Interviewer: A phenylalanine on a strand, within a hydrophobic patch bordered by a helix and the chain's tail, marks this site on UPF0102 protein ENF21_03870 from Bacteroidota. The binder is a nanobody, numbered sequentially along its chain.

The target sequence is: MAGSGKHDNKKSTEAGRYGEELAATHLCNKGYRILERNWHDRHREIDIIAVKGDTLVFVEVKTRRSDSPELPFESITPRKQRLLVEAAHCYIEKTGIDLKARFDVISVICHPNRNEIDHIEDAIYPDILS

The starting nanobody is: QVQLQESGGGLVAAGGSLRLSCAASGNTSRIWTMGWYRQAPGKERELVASIPVLGTTNYADSVKGRFTISRDNAKNTVYLAMASLKPEDTAVYYCAASKQFRIGFRGLGPEDFDYWGQGTQVTVSS

Structure prediction before any mutation:
Amino acid sequence: MAGSGKHDNKKSTEAGRYGEELAATHLCNKGYRILERNWHDRHREIDIIAVKGDTLVFVEVKTRRSDSPELPFESITPRKQRLLVEAAHCYIEKTGIDLKARFDVISVICHPNRNEIDHIEDAIYPDILS
Amino acid sequence: QVQLQESGGGLVAAGGSLRLSCAASGNTSRIWTMGWYRQAPGKERELVASIPVLGTTNYADSVKGRFTISRDNAKNTVYLAMASLKPEDTAVYYCAASKQFRIGFRGLGPEDFDYWGQGTQVTVSS
């Protein structure tokens, strides 16, 4: 069986960038201060890193079209969760920031006439024993 | 609510080994870290080892190389394998679980853990 090649088209990349911009604006409007956008360290990626009060927040931004059947609350795969936690660990070690940490998901749903933003705080279910 | 039940403590000669178990029940879906604390008579409770859901296990300097924390998700259990035991390891050992994401020992104190077991006694004789 031949593996399928993945080609991100221009529209998908533009939608992702647009979704991240909406998420960043939402965070600022909610009193977050953004520390990083599109943070990378080797293979490690974090879409947005922000702070509010004494909490350091690592944000995964998911952009979907309105016709997606997915449930909003099942957005982070175990593999993506592991990658995000590893990236957060690296960031904290490099910066030395000593705050509580939290992982959020911002879901941007693109409709033809409007966009919906759903900010799910503390959205990762680590379930250490499952 | 999460309930934690320790087992495996006891009396062992210096140089010996024990394995502690911590069985978890209830809603563990938001637990980021589990760990072991110990408290010797007249002393404050101290972190021995912690294991996050993802990332690096952490150990107190006094137990590095002798103790190993691990988990068995099929049994909903976290273990502390203790080798080369010394009289100084004598303490009540407590299993603990945290809903807070933390990495390493930095900033981890008893107040960062939300759930605690009843403790199991480990006594190491000379």

How do they meet?

Designer: Structures and outcomes here are computed, with no affinity measured. That phenylalanine is the target's Phe103, touched by Trp32 from the nanobody's CDR1 and Phe101 from its CDR3. CDR1 also follows the target's tail, while CDR3 reaches the target's His89 and Asp98. Each trial is compared with the parent sequence, the best design so far.

Interviewer: What happens with W32A/P52V, in CDR1 and CDR2?

Designer: It ranks worse, and no reliable pose emerges. The binder's Trp32 covers the target's Val85, Phe103, Ile124 and Pro126, while its Pro52 only grazes the target's Ile128. Alanine would leave that hydrophobic patch largely uncovered, a plausible cause, though the changes are not separated.

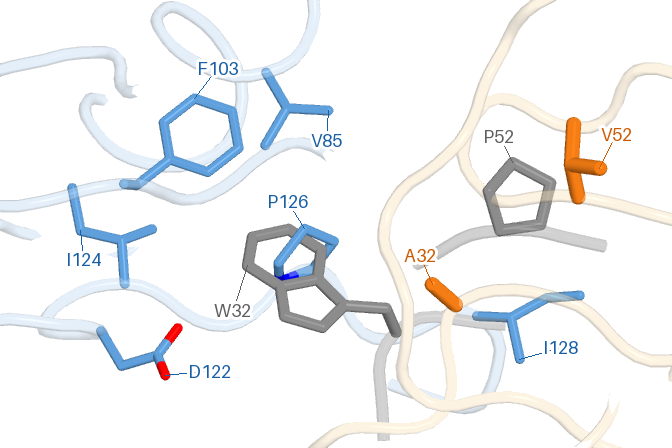
W32A/P52V near the target's Val85, Phe103 and Ile128, with old side chains gray, new ones orange and target residues blue. Only one of the repeated predictions is pictured each time, with dashes for its possible hydrogen bonds; the text follows the consensus of the predictions, so the two can differ.

Interviewer: And F105K, in CDR3?

Designer: This is predicted to strengthen binding, so Lys105 enters the parent sequence. The binder's Phe105 has no lasting contact, whereas lysine just reaches the target's Asp98. The binder's Arg102 also gains a hydrogen bond to that aspartate's backbone. Positive charge may suit this acidic spot.

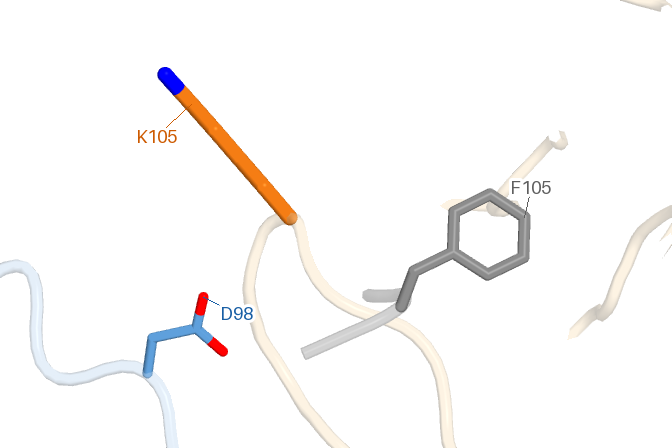
F105K beside the target's Asp98, with the old binder laid onto the new pose.

Interviewer: What about S29R/W32Y, both in CDR1?

Designer: The pair ranks far worse, with no dependable pose. In the parent sequence, Ser29 rests against the target's Tyr125 and Trp32 spans the hydrophobic patch. Tyrosine is aromatic but smaller, with a hydroxyl that may be awkward to bury. Either change could be responsible.

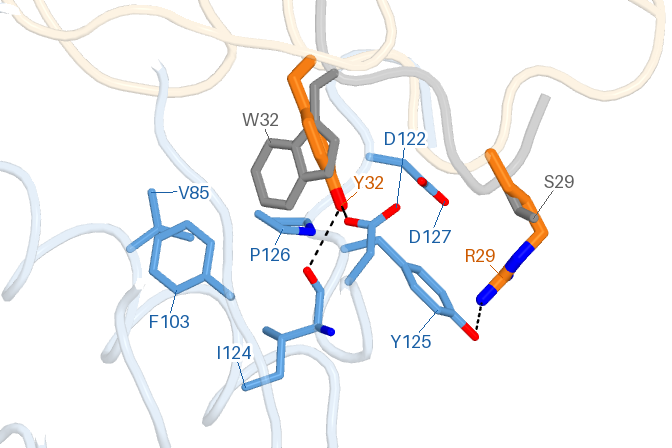
S29R/W32Y near the target's Val85, Phe103 and Tyr125.

Interviewer: How does R102V/D112E fare in CDR3?

Designer: It is predicted to bind far worse, and its placement is uncertain. The binder's Arg102 makes a salt bridge and a hydrogen bond with the target's Asp98 and leans on Leu99. Valine can supply neither the charge nor the reach. Glutamate keeps the charge of the binder's Asp112, but its length might disturb a salt bridge to the target's Lys100.

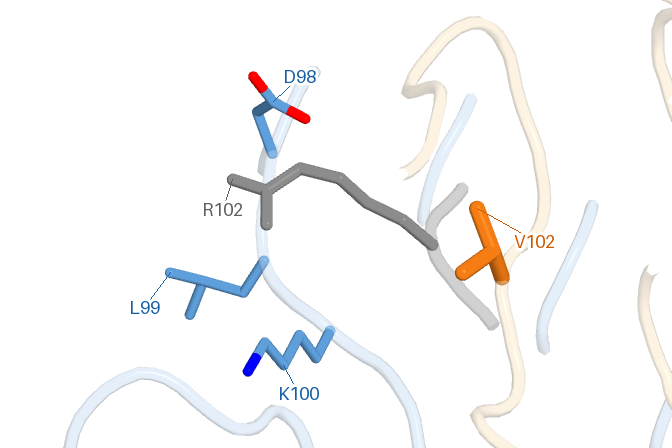
R102V beside the target's Asp98, Leu99 and Lys100.

Interviewer: What does I103L/K105F do in the same loop?

Designer: It is predicted to weaken binding greatly, leaving no trustworthy pose. The binder's Ile103 sits against His89 and Ile92 on the target's helix, and leucine branches differently. Restoring the binder's Phe105 also removes the charge near the target's Asp98. The starting design docks with that phenylalanine, which casts some suspicion on leucine.

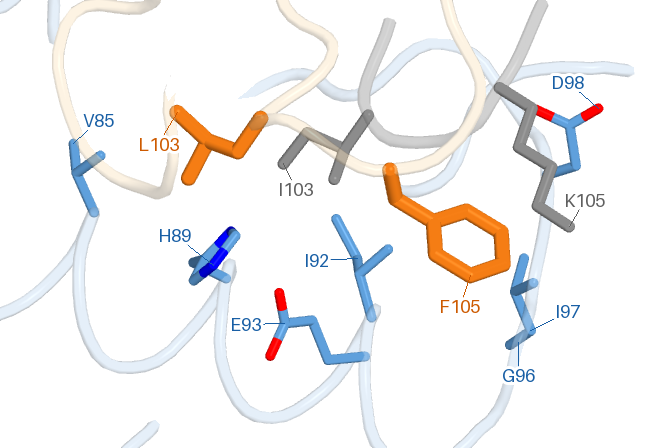
I103L/K105F near the target's His89, Ile92 and Asp98.

Interviewer: And S29Y/G104T, spanning CDR1 and CDR3?

Designer: That ranks better, and both changes are carried forward. The binder's Tyr29 lies against the target's Tyr125, as serine did, and Thr104 hydrogen bonds to the target's Asp98, which glycine only brushed. The binder's Phe101 gains the target's Ile92, and its Arg30 trades a backbone hydrogen bond for a salt bridge with the target's Asp122. Contacts with the target's Ile124 and Lys100 are lost along the way.

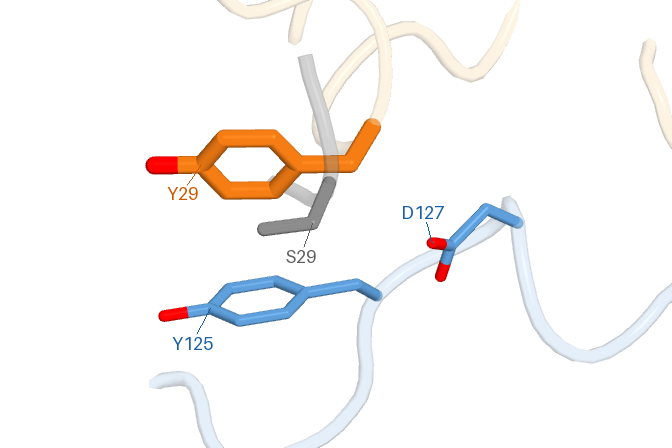
S29Y beside the target's Tyr125 and Asp127.

Interviewer: What follows from T104G alone?

Designer: The reversal is predicted to diminish binding. The hydrogen bond to the target's Asp98 disappears, and the binder's Phe101 loses the target's Val85 and Ile92, despite new polar contacts with the target's Lys100. Threonine therefore contributes in its own right, perhaps by steadying CDR3 as well as supplying a hydroxyl.

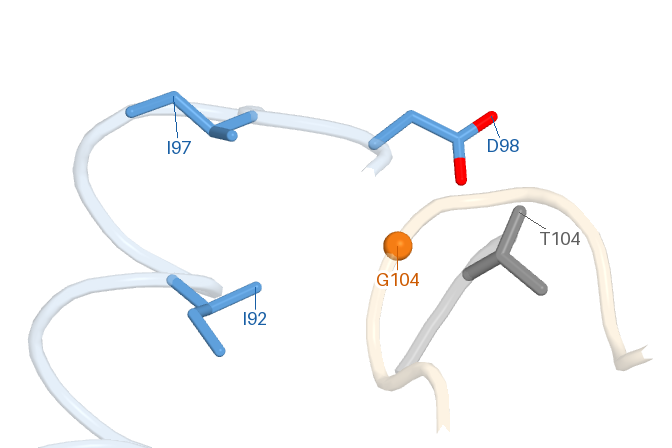
T104G near the target's Ile92, Ile97 and Asp98.

Interviewer: What about Y29S/I103L?

Designer: Together they rank far worse. The binder's Ser29 still meets the target's Tyr125, but Leu103 holds only the target's His89 and lets go of Ile92. The neighbouring binder residue, Arg102, loses its hydrogen bond to the target's Asp98 backbone and its packing on Lys100. CDR3 may sit less well, though the lost tyrosine could also matter.

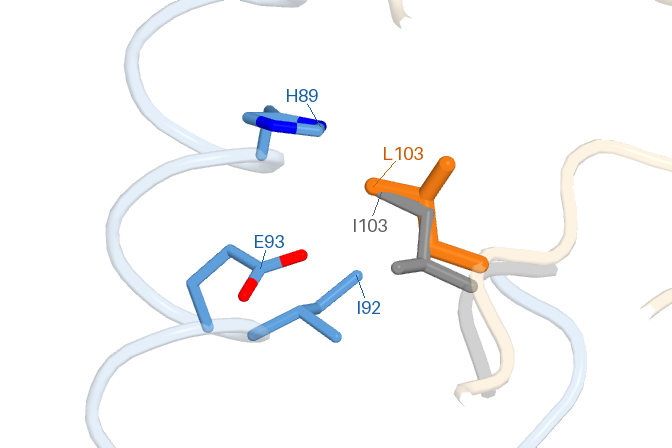
I103L beside the target's His89 and Ile92.

Interviewer: How about R102P/I103E, side by side in CDR3?

Designer: Binding is predicted to weaken sharply, with no convincing pose. Proline removes the binder's positive charge at the target's Asp98 and constrains the backbone. Glutamate puts a negative charge where isoleucine lay against the target's His89 and hydrophobic Ile92. Both look chemically ill suited.

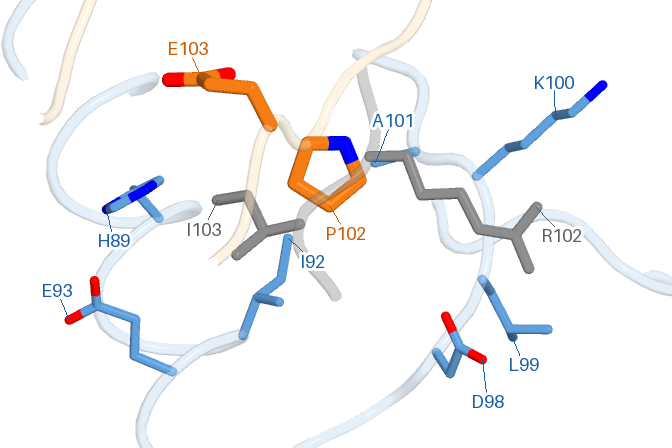
R102P/I103E near the target's His89, Ile92 and Asp98.

Interviewer: And W32F/I103S?

Designer: This ranks far worse and has no settled pose. Phenylalanine offers less surface than the binder's Trp32 for covering the target's Val85, Phe103 and Pro126. Serine, small and polar, is a poor substitute for isoleucine against the target's helix. Their separate costs are unknown.

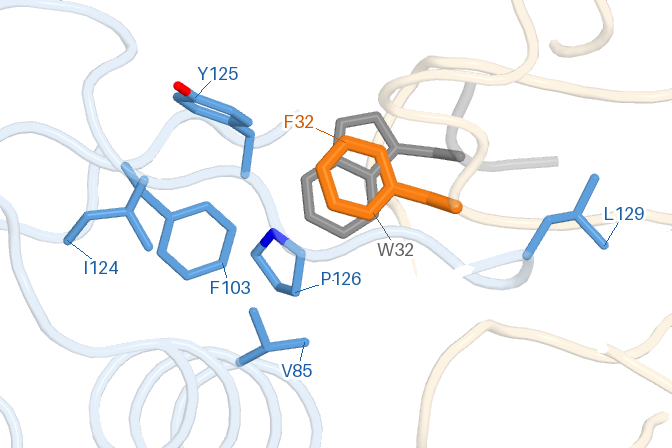
W32F near the target's Val85, Phe103 and Pro126.

Interviewer: What does K105L do by itself?

Designer: It is predicted to bind far worse. Neither side chain touches the target consistently here, so direct contacts do not explain it. The binder's Arg102 does lose its hydrogen bond to the target's Asp98 backbone. Since lysine outranks both phenylalanine and leucine, I infer that this position prefers charge to a hydrophobic group, perhaps through the loop's shape.

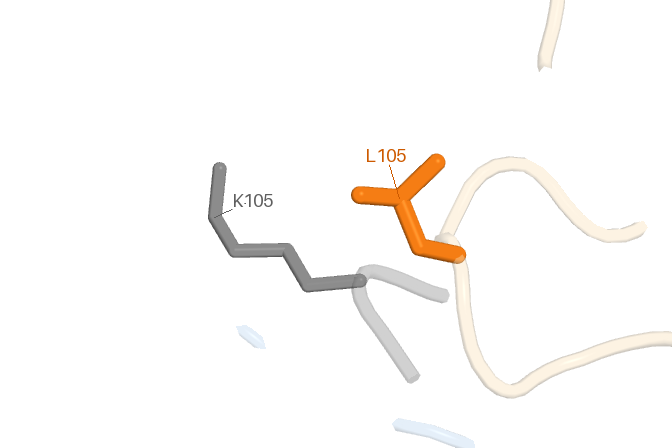
K105L, with no target residue close enough to be drawn.

Interviewer: What about I31L/I103L, in CDR1 and CDR3?

Designer: These changes are predicted to diminish binding greatly. The binder's residue 31 skims the target's Pro126 either way, and Leu103 touches the target's Ala88 as well as His89 and Ile92. However, the binder's Phe101 loses that Ile92, and its Arg30 loses the salt bridge to the target's Asp122. With gains elsewhere too, the contacts hardly account for so large a drop.

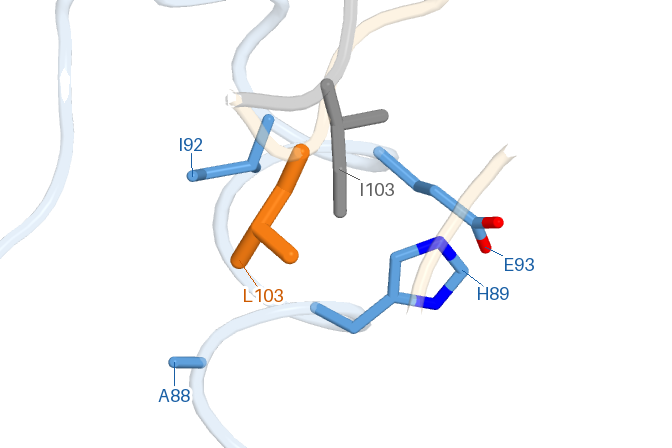
I103L beside the target's Ala88, His89 and Ile92.

Interviewer: And Y29M/R30I in CDR1?

Designer: It ranks worse, and the pose shifts. The binder's Tyr29 and Arg30 both rest on the target's Tyr125, with the arginine also pairing with Asp122. Met29 finds no stable partner, while Ile30 ends up at the target's Pro78 and Arg82. The original pair may help align CDR1 with the tail.

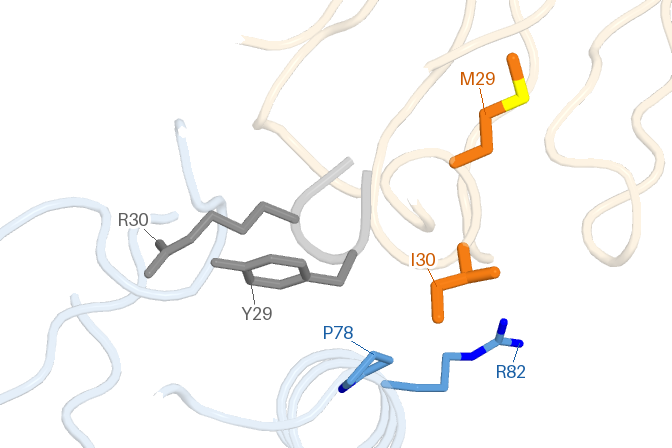
Y29M/R30I near the target's Pro78 and Arg82, with the old binder laid onto the new pose.

Interviewer: How does L54R/F101W, in CDR2 and CDR3, turn out?

Designer: It is predicted to bind far worse, without a credible pose. The binder's Leu54 lies along the target's Val85, Glu86 and His89. Its Phe101 nestles among the target's Val85, Ile92, Ala101 and Phe103, with a backbone hydrogen bond to that alanine. Tryptophan may be too bulky there, or arginine may spoil the packing on the helix.

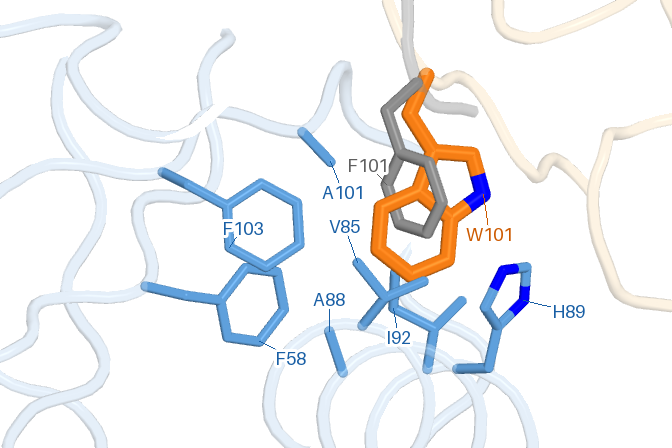
F101W among the target's Val85, Ile92, Ala101 and Phe103.

Interviewer: What happens with Y29R/P52F?

Designer: This is predicted to boost binding, and both changes join the parent sequence. The binder's Arg29 keeps the contact with the target's Tyr125 and adds a backbone hydrogen bond to Asp127. Its Phe52 reaches the target's Val85, where proline had no steady partner. The binder's Trp32 also regains the target's Ile124, although hydrogen bonds to Asp98 are lost. Neither change earns sole credit, but arginine's tolerance here suggests that W32Y was the problem in S29R/W32Y.

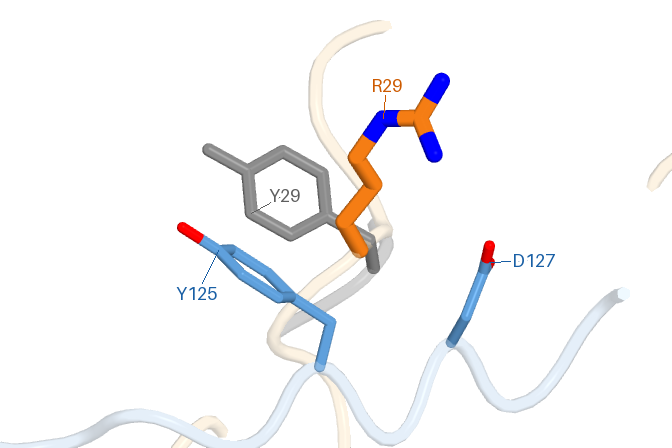
Y29R beside the target's Tyr125 and Asp127.

Interviewer: And L54M/T104V?

Designer: The combination ranks worse. The binder's Met54 keeps leucine's contacts with the target's Arg82, Val85 and Glu86 and adds Leu129. Its Val104 touches the target's Asp98 as threonine does, but has no hydroxyl to offer that charged neighbour. This might matter, though the contacts show no clear cause.

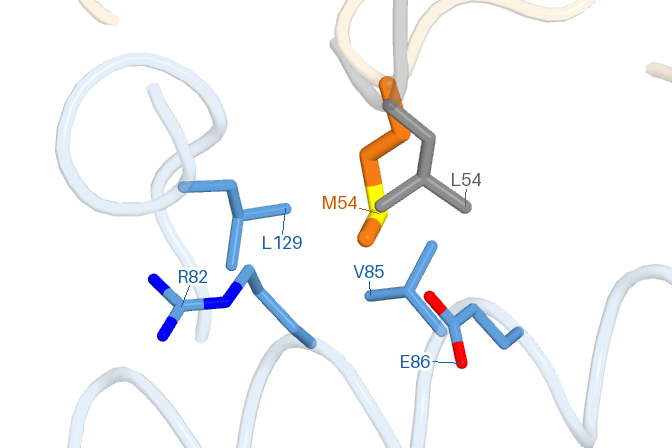
L54M near the target's Arg82, Val85, Glu86 and Leu129.

Interviewer: What about T33A, in CDR1?

Designer: It is predicted to weaken binding. Either side chain makes only glancing contact with the target's Ile128. Yet the binder's Arg29 loses its backbone bond to the target's Asp127, and its Trp32 loses the target's Ile124. Threonine probably helps hold CDR1 in shape.

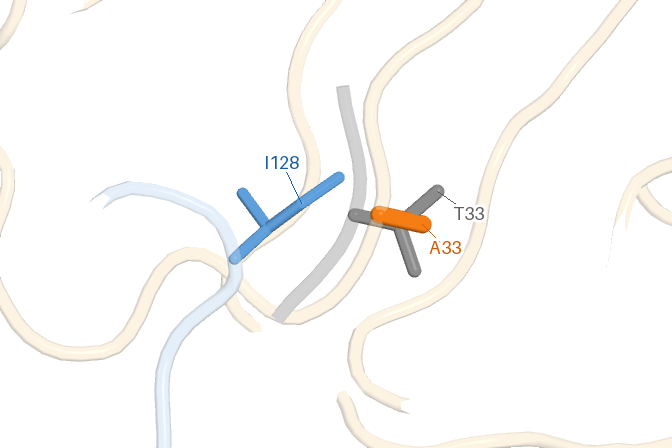
T33A beside the target's Ile128.

Interviewer: Which design comes out best overall?

Designer: The one carrying S29R/P52F/G104T/F105K. It ranks far better than the start, with moderate confidence in its predicted interface.

Its sequence is: QVQLQESGGGLVAAGGSLRLSCAASGNTRRIWTMGWYRQAPGKERELVASIFVLGTTNYADSVKGRFTISRDNAKNTVYLAMASLKPEDTAVYYCAASKQFRITKRGLGPEDFDYWGQGTQVTVSS

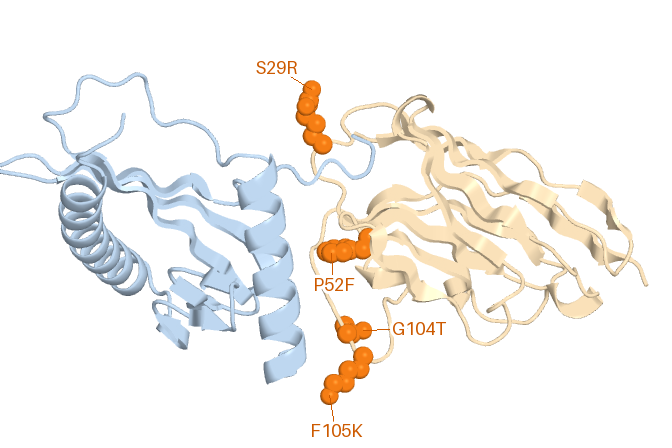
The whole final complex, with the target pale blue, the binder pale orange and side chains that differ from the start as orange spheres.

Interviewer: So what does this target want from a binder?

Designer: The predictions favor aromatic cover for the hydrophobic patch around the target's Val85 and Phe103, supplied by the binder's Trp32 and Phe101, with Phe52 alongside. Against the target's helix, they favor hydrophobic Leu54 and Ile103. Near the target's Asp98, they favor Arg102 for a salt bridge, polar Thr104 and charged Lys105.

Along the target's tail, the favored binder sets Arg29 and Arg30 against Tyr125, with Arg30 also reaching the target's Asp122, and keeps Thr33 in support. The binder's Ile31, Met34 and framework residues Arg71 and Asn73 hold the tail's end, though their individual worth is untested.

The clearest things to avoid are a hydrophobic residue at binder position 105, glycine at 104 and alanine at 33. Shrinking the binder's Trp32, enlarging its Phe101, or replacing its Arg30, Arg102 or Ile103, even the last with leucine, also accompanies poorer predictions, although that evidence comes only from paired changes.